Shaping a minibinder against an HPt domain

A cysteine lay on a helix in the middle of the site, with greasy side chains beside it and lysines close by. It belonged to our target, an HPt domain-containing protein from Monoglobus pectinilyticus.

The target sequence was: MTIIEFWDELGIDKDEVSARFVGNMDLAAKCTMKYIDDNTFNELQTAMAEQNYSGIEIAAHTLKGVAGNLGFSEIQKIGQRMVDNVRANIYDSLDEDFEKLKIEQKKVCELAKQL

We started from this 94-residue minibinder: QEETPDGIYRLKITFGSGSLPSLEIEAETEEDVKIAQRFENLLWILSFADGDEEIIELAKEGIKRVYAYLESREPVKDLLSEEELQEIIDELTQ

A model of the two together, with the target as the first chain:
């Protein structure tokens, strides 16, 4: 699977993301594969299990940044919503958001393994 | 990073430590600012690589190309020297 096919499968804005990698498709693919091993999602999962709201904010903020740079718009959106909610002391939706985030994370990582 | 409303686009890239130089770019077009933002993204990749030499070398290649382009632009202001750029690269790839 090429990085172009990967972006197409996820509906990613190819022009925007390609520009971030200066049109270097090998770089984009390697960074996308690196995401599979990035520990931030695991840190968020741990913080969720412990109800560590400060840890949730930190990990979700990092995750949205990484996802945004790689073009994972849905992960970025959910991560931003979790950050905004924690900053506002709103915790009721965090479990629902995290379940949606797990679905998107699994989809991205399974496809990225085919690069 | 900042963009101003006065028709001249300004982008400031700052790095985590106050001891590292910042990059400030003034450009006549939005497209030149977008090229400078690619520079910021490439520097982020050096940190994201977490010691992966293949990623680091590819990112350095992109950095050199964007730096050469920005250096050729007359309105680019306060562009880093090559030595200052190397200091940032070394810090991000520790």
């Amino acid at each position: 699977m090429t990085i172009i096919e990967f972006w197409d499968e996820l509906g990613i804005d190819k022009d925007e993301v390609s520009a971030r990698f200066v049109g270097n498709m090998d770089l984009a693919a390697k960074c996308t594969m690196k995401y599979i091993d990035d520990n931030t999602f695991n840190e968020l999962q741990t913080a969720m299990a412990e109800q560590n709201y400060s840890g949730i904010e930190i990990a979700a903020h990092t995750l949205k940044g990484v996802a945004g740079n790689l073009g994972f718009s849905e992960i970025q959106k959910i991560g931003q919503r979790m950050v905004d909610n924690v900053r506002a002391n709103i915790y009721d939706s965090l479990d629902e958001d995290f379940e949606k985030l797990k679905i998107e994370q699994k989809k991205v990582c399974e496809l990225a393994k085919q690069l | 990073q900042e963009e101003t409303p006065d028709g001249i686009y300004r982008l400031k890239i700052t790095f985590g430590s106050g001891s590292l130089p910042s990059l400030e770019i003034e450009a006549e077009t939005e497209e030149d600012v977008k090229i400078a933002q690619r520079f910021e993204n490439l520097l982020w990749i050096l940190s994201f690589a977490d010691g992966d030499e293949e990623i680091i070398e590819l990112a350095k290649e992109g950095i050199k190309r964007v730096y050469a382009y920005l250096e050729s632009r007359e309105p680019v202001k306060d562009l880093l020297s090559e030595e200052e750029l190397q200091e940032i690269i070394d810090e991000l790839t520790q």

Nothing here was measured in a laboratory: the structures and the effects on binding were all computational predictions.

That cysteine was the target's C31. From the binder's first helix, I45 lay against it and the target's F21 and L27, while F48 reached the target's C31, K34 and V66. On the same helix, R38, N41, L42 and W44 met the target's A19, R20, V22 and V66/N69, respectively. From the binder's second helix, E54, I55 and L58 gathered around the target's K30. Every substitution was made in the binder, and each design was built on the current lead and compared with it.

We began with F to M at position 48 and A to R at position 59, which together were expected to reduce affinity sharply. The design could not be placed reliably on the target. Methionine replaced a broad, rigid ring with a flexible chain, and arginine put a charge where alanine had grazed the target's L27. Either could have been responsible.

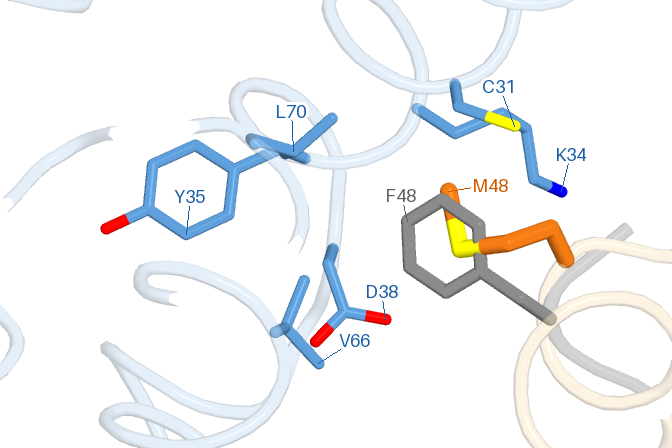
F to M at position 48 near the target's C31, K34 and V66, with the old side chain gray, the new one orange and target residues blue. These views use one predicted model apiece and draw its polar contacts as dashes; the description keeps to bonds found in a majority of the models.

Next came D to G at position 50 with E to I at position 54, predicted to be very harmful. The binding mode became uncertain. Isoleucine could not make the salt bridge from E54 to the target's K30, and glycine may have loosened a loop near the target's K34.

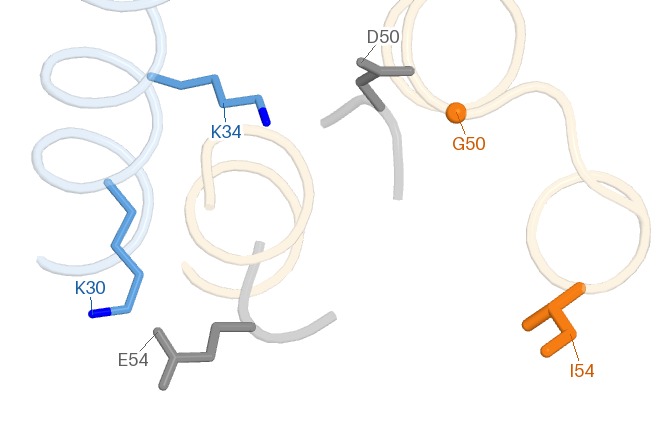
E to I at position 54 and D to G at position 50, laid onto the earlier design's pose, with the target's K30 and K34.

I to N at position 45 and I to L at position 55 were expected to hurt badly. Both isoleucines had touched the target's C31, and no dependable arrangement emerged without them. A polar amide plausibly suited that greasy patch poorly, although leucine's different branching may also have mattered.

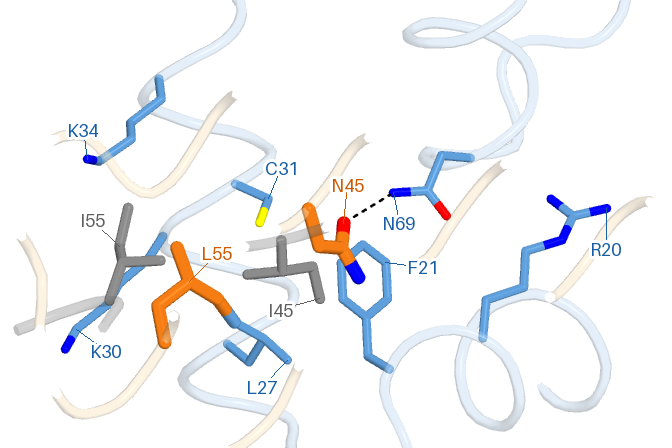
I to L at position 55 and I to N at position 45, around the target's F21, L27, C31 and K34.

Pairing I to L at position 45 with L to K at position 58 was expected to reduce affinity. L45 still met the target's F21, L27 and C31. K58, however, held only the target's L27, letting go of D26 and K30. That made lysine the likelier culprit, perhaps repelled by the target's K30, despite a new salt bridge from the binder's D52 to that residue.

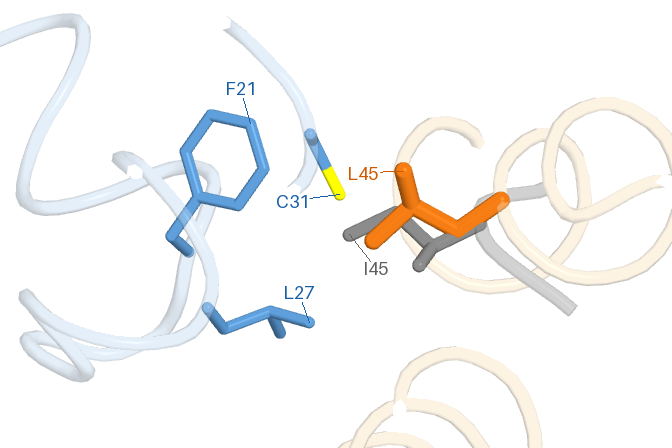
I to L at position 45 beside the target's F21, L27 and C31.

A large loss of affinity was predicted for W to N at position 44 with I to V at position 55. No trustworthy complex formed in the model. Both side chains shrank, probably leaving less surface to cover the target's V66 and N69 on one side and K30, C31 and K34 on the other.

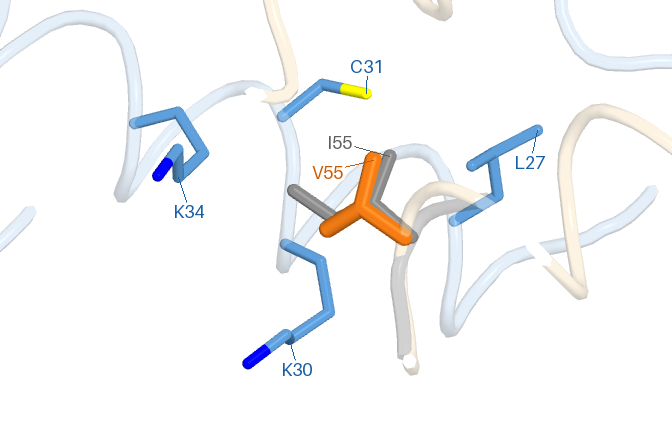
I to V at position 55 near the target's K30, C31 and K34.

E to P at position 54 and V to I at position 66 were predicted to be harmless, with no clear gain either. Proline still rested against the target's K30 without the salt bridge, and the binder's I66 only skimmed the target's V22, as valine had. So the salt bridge looked dispensable. We kept the starting design.

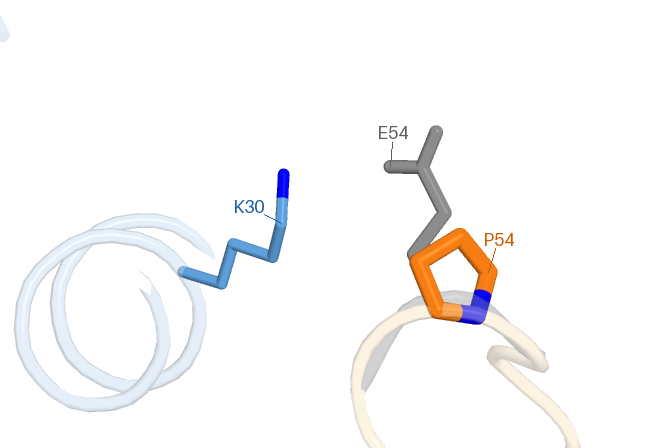
E to P at position 54 beside the target's K30.

Then came S to H at position 17 and G to L at position 62, which were expected to enhance affinity. Loop position 17 made no lasting contact before or after. On the second helix, though, leucine reached the target's V22 and N24, where glycine had offered nothing. Extra nonpolar coverage, in a residue that also favors helices, was the likely explanation. This became the current lead.

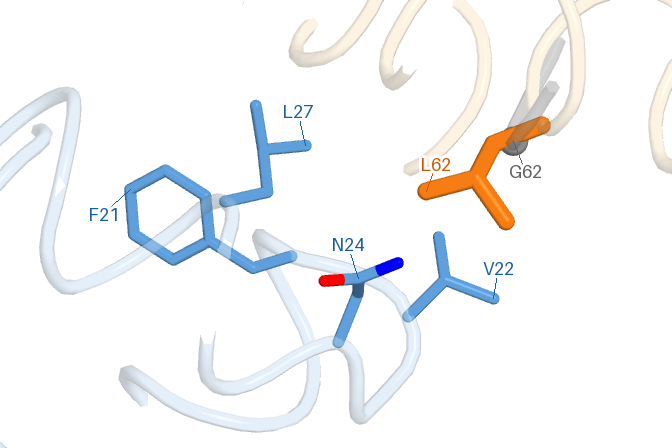
G to L at position 62 with the target's F21, V22, N24 and L27.

Three substitutions, N to H at position 41, D to E at position 52 and E to K at position 54, were together expected to hurt severely. The model no longer settled on a placement. Lysine at 54 would have faced the target's K30, making repulsion a reasonable suspicion, but the changes near the target's R20 and K34 could not be judged separately.

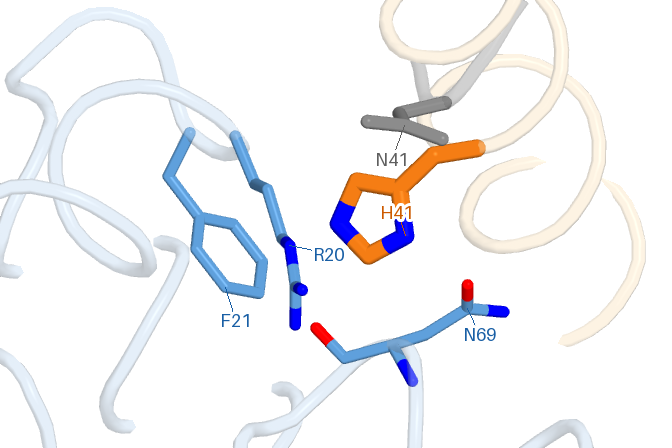
N to H at position 41 near the target's R20, F21 and N69.

We moved to R to S at position 38, L to F at position 42 and I to V at position 45, a combination predicted to be very harmful. S38 hydrogen-bonded to the backbone of the target's A19. F42 spread from the target's V22 onto F21 and L27, while V45 withdrew from those two and kept C31. The binder's I55 also lost the target's C31, and its L58 lost D26, suggesting that the second helix had been disturbed.

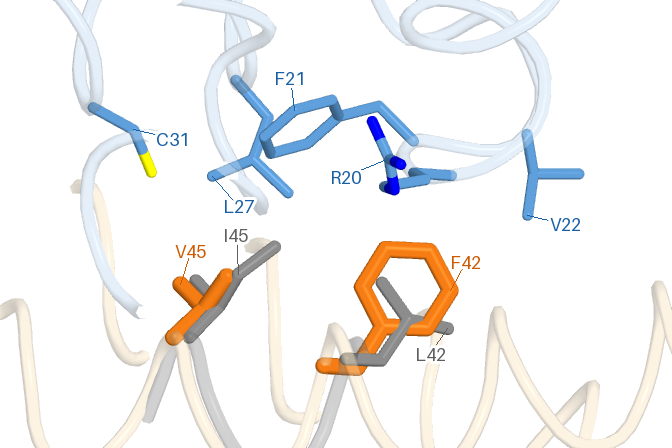
L to F at position 42 and I to V at position 45, with the target's F21, V22, L27 and C31.

L to E at position 42, W to K at position 44 and D to E at position 52 were expected to reduce affinity greatly, and the fit became unreliable. L42 had covered the target's V22, and W44 its V66, N69 and L70. Burying charges against these mostly nonpolar surfaces would probably have been costly.

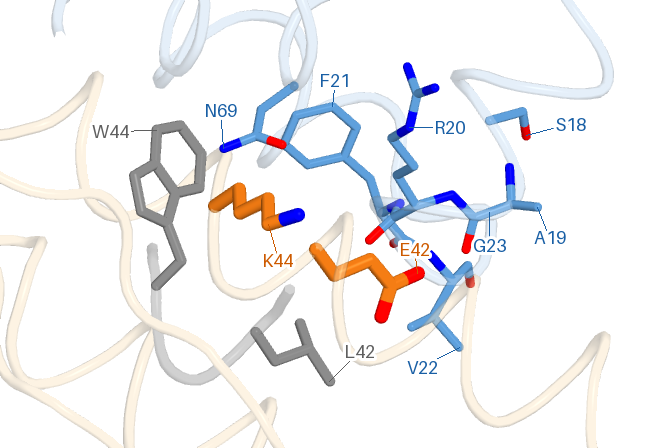
W to K at position 44 and L to E at position 42, laid onto the earlier design's pose, near the target's F21, V22 and N69.

The prediction for F to I at position 48 with L to H at position 58 was that they would hurt a great deal. No credible docking remained. In the current lead, F48 spanned the target's C31, K34, Y35, D38 and V66, a reach isoleucine was unlikely to match. Histidine also brought polarity against the target's L27.

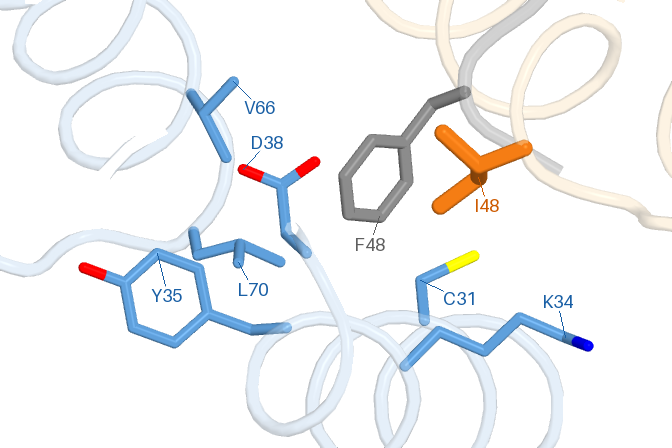
F to I at position 48 among the target's C31, K34, Y35 and V66.

E to N at position 24 and N to H at position 41 were predicted to be helpful. Binder position 24, on a strand, stayed clear of the target. Histidine kept asparagine's contact with the target's R20 and added F21 and N69, so its polar ring seemed to suit this mixed surface. Its earlier poor showing had probably come from its companions. Both substitutions were carried forward.

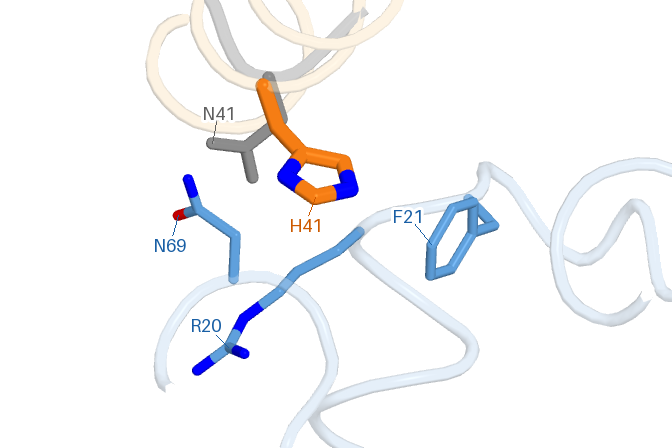
N to H at position 41 with the target's R20, F21 and N69.

G to P at position 18, S to P at position 22 and V to A at position 33 were expected to help. None of these positions steadily touched the target before or after, so contacts did not explain the result. The prolines may have stiffened the binder's loop. All three joined the current lead.

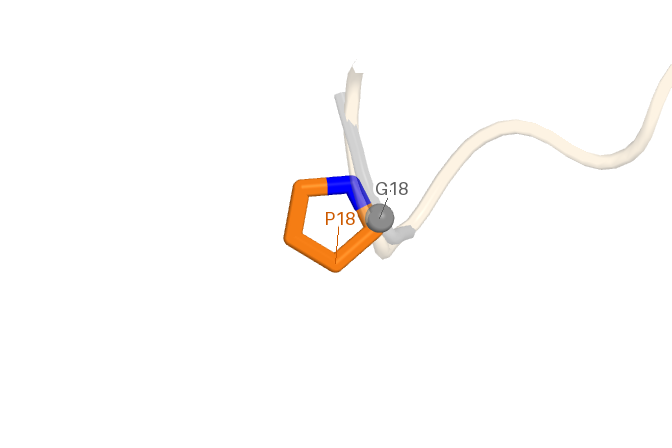
G to P at position 18, with no target residue close enough to be drawn.

With I to H at position 45 and V to A at position 66, affinity was expected to fall steeply, and the binder's placement was again in doubt. Histidine put a polar ring against the target's F21, L27 and C31, echoing the asparagine tried there. Alanine probably also gave up a faint contact with the target's V22.

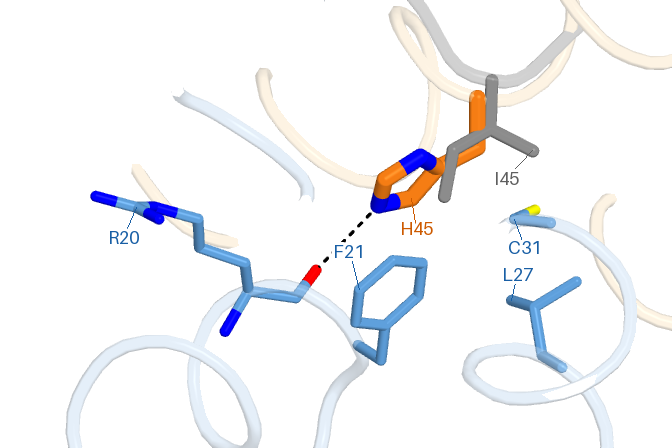
I to H at position 45 near the target's F21, L27 and C31.

L to F at position 42 and L to R at position 58 were predicted to be strongly harmful. F42 touched only the target's V22, as leucine had. R58, like lysine before it, kept the target's L27 but lost D26 and K30. The binder's R38, F48 and L62 lost the target's A19, L70 and V22, respectively, and a new hydrogen bond from its H41 to the target's N69 apparently could not compensate.

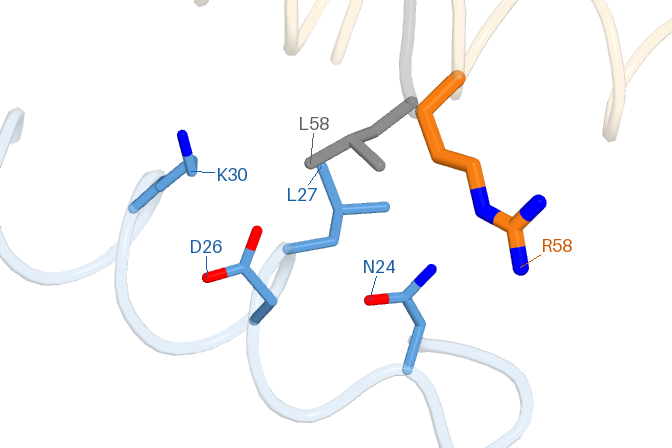
L to R at position 58 near the target's D26, L27 and K30.

E to D at position 54 with A to I at position 59 was expected to hurt considerably. Aspartate touched the target's K30 without a salt bridge, isoleucine pressed more firmly on the target's L27, and the binder's H41 hydrogen-bonded to the target's N69. These contacts explained little, since proline had shed that bridge without penalty. Crowding at 59 was one possibility.

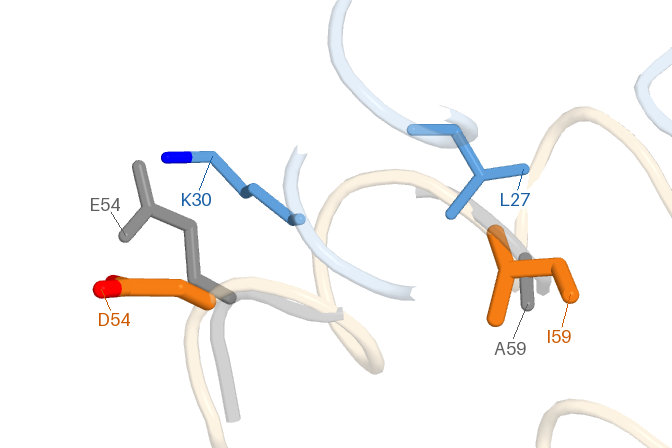
E to D at position 54 and A to I at position 59, with the target's K30 and L27.

For H to L at position 41 with F to I at position 48, a large reduction in affinity was expected. L41 lay against the target's R20, F21 and N69, but I48 held only K34, abandoning C31, Y35, V66 and L70. The binder's I55 and L58 slipped from the target's C31 and K30, although its R38 gained a hydrogen bond to the target's A19 backbone. Losing the ring at 48 seemed the main cause.

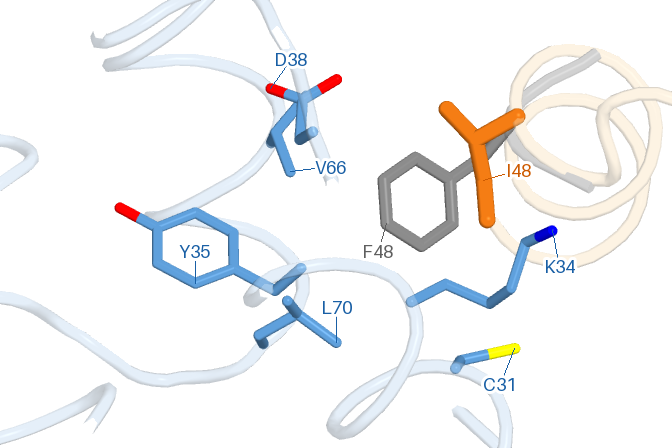
F to I at position 48 with the target's C31, K34, Y35, V66 and L70.

I to V at position 45 and P to G at position 75 were expected to enhance affinity. Valine kept the target's C31 but released F21 and L27, and loop position 75 remained out of contact. The binder's R38 gained a hydrogen bond to the target's A19 backbone, perhaps through slight reseating. The contacts did not fully explain the gain, but valine was evidently tolerated here, with L42 and R38 intact. Both substitutions were kept.

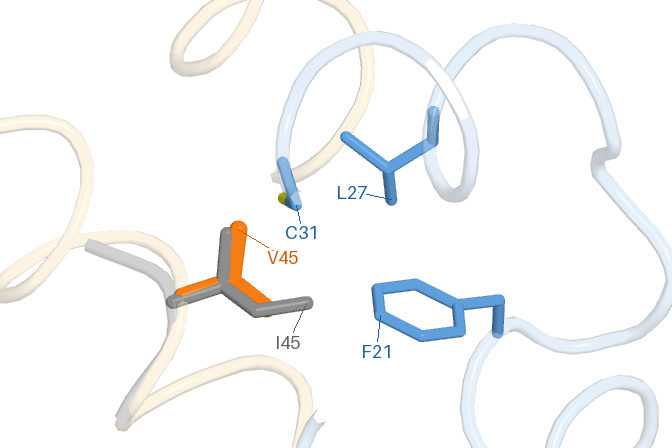
I to V at position 45 beside the target's F21, L27 and C31.

That design was the best overall, with a confidently modelled interface and a predicted affinity far better than the start's. It carried H17, P18, P22, N24, A33, H41, V45, L62 and G75.

Its sequence was: QEETPDGIYRLKITFGHPSLPPLNIEAETEEDAKIAQRFEHLLWVLSFADGDEEIIELAKELIKRVYAYLESREGVKDLLSEEELQEIIDELTQ

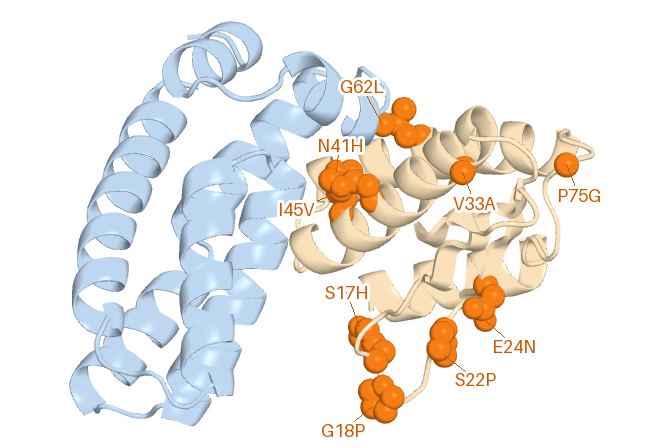
The whole final complex, with the target pale blue, the binder pale orange and side chains that differ from the start as orange spheres.

So what did this target want? Substitutions always came in groups, so each preference was an inference. The predictions favored a nonpolar center over the target's C31, built from the binder's F48, I55 and a branched aliphatic residue at 45. They favored the binder's W44 over the target's V66 and L70, leucines at 42 and 62 over the target's V22, and leucine at 58 across the target's D26, L27 and K30. At the rim, histidine at 41 suited the target's R20 and N69, and the binder's R38 and A49 made hydrogen bonds involving backbone atoms with the target's A19 and K34. A salt bridge from 54 appeared optional.

The predictions disfavored designs that removed the rings at 44 or 48, put polar residues at 45, placed charge or extra bulk at 42, enlarged the alanine at 59, or brought positive charge to 54 or 58, beside the target's K30.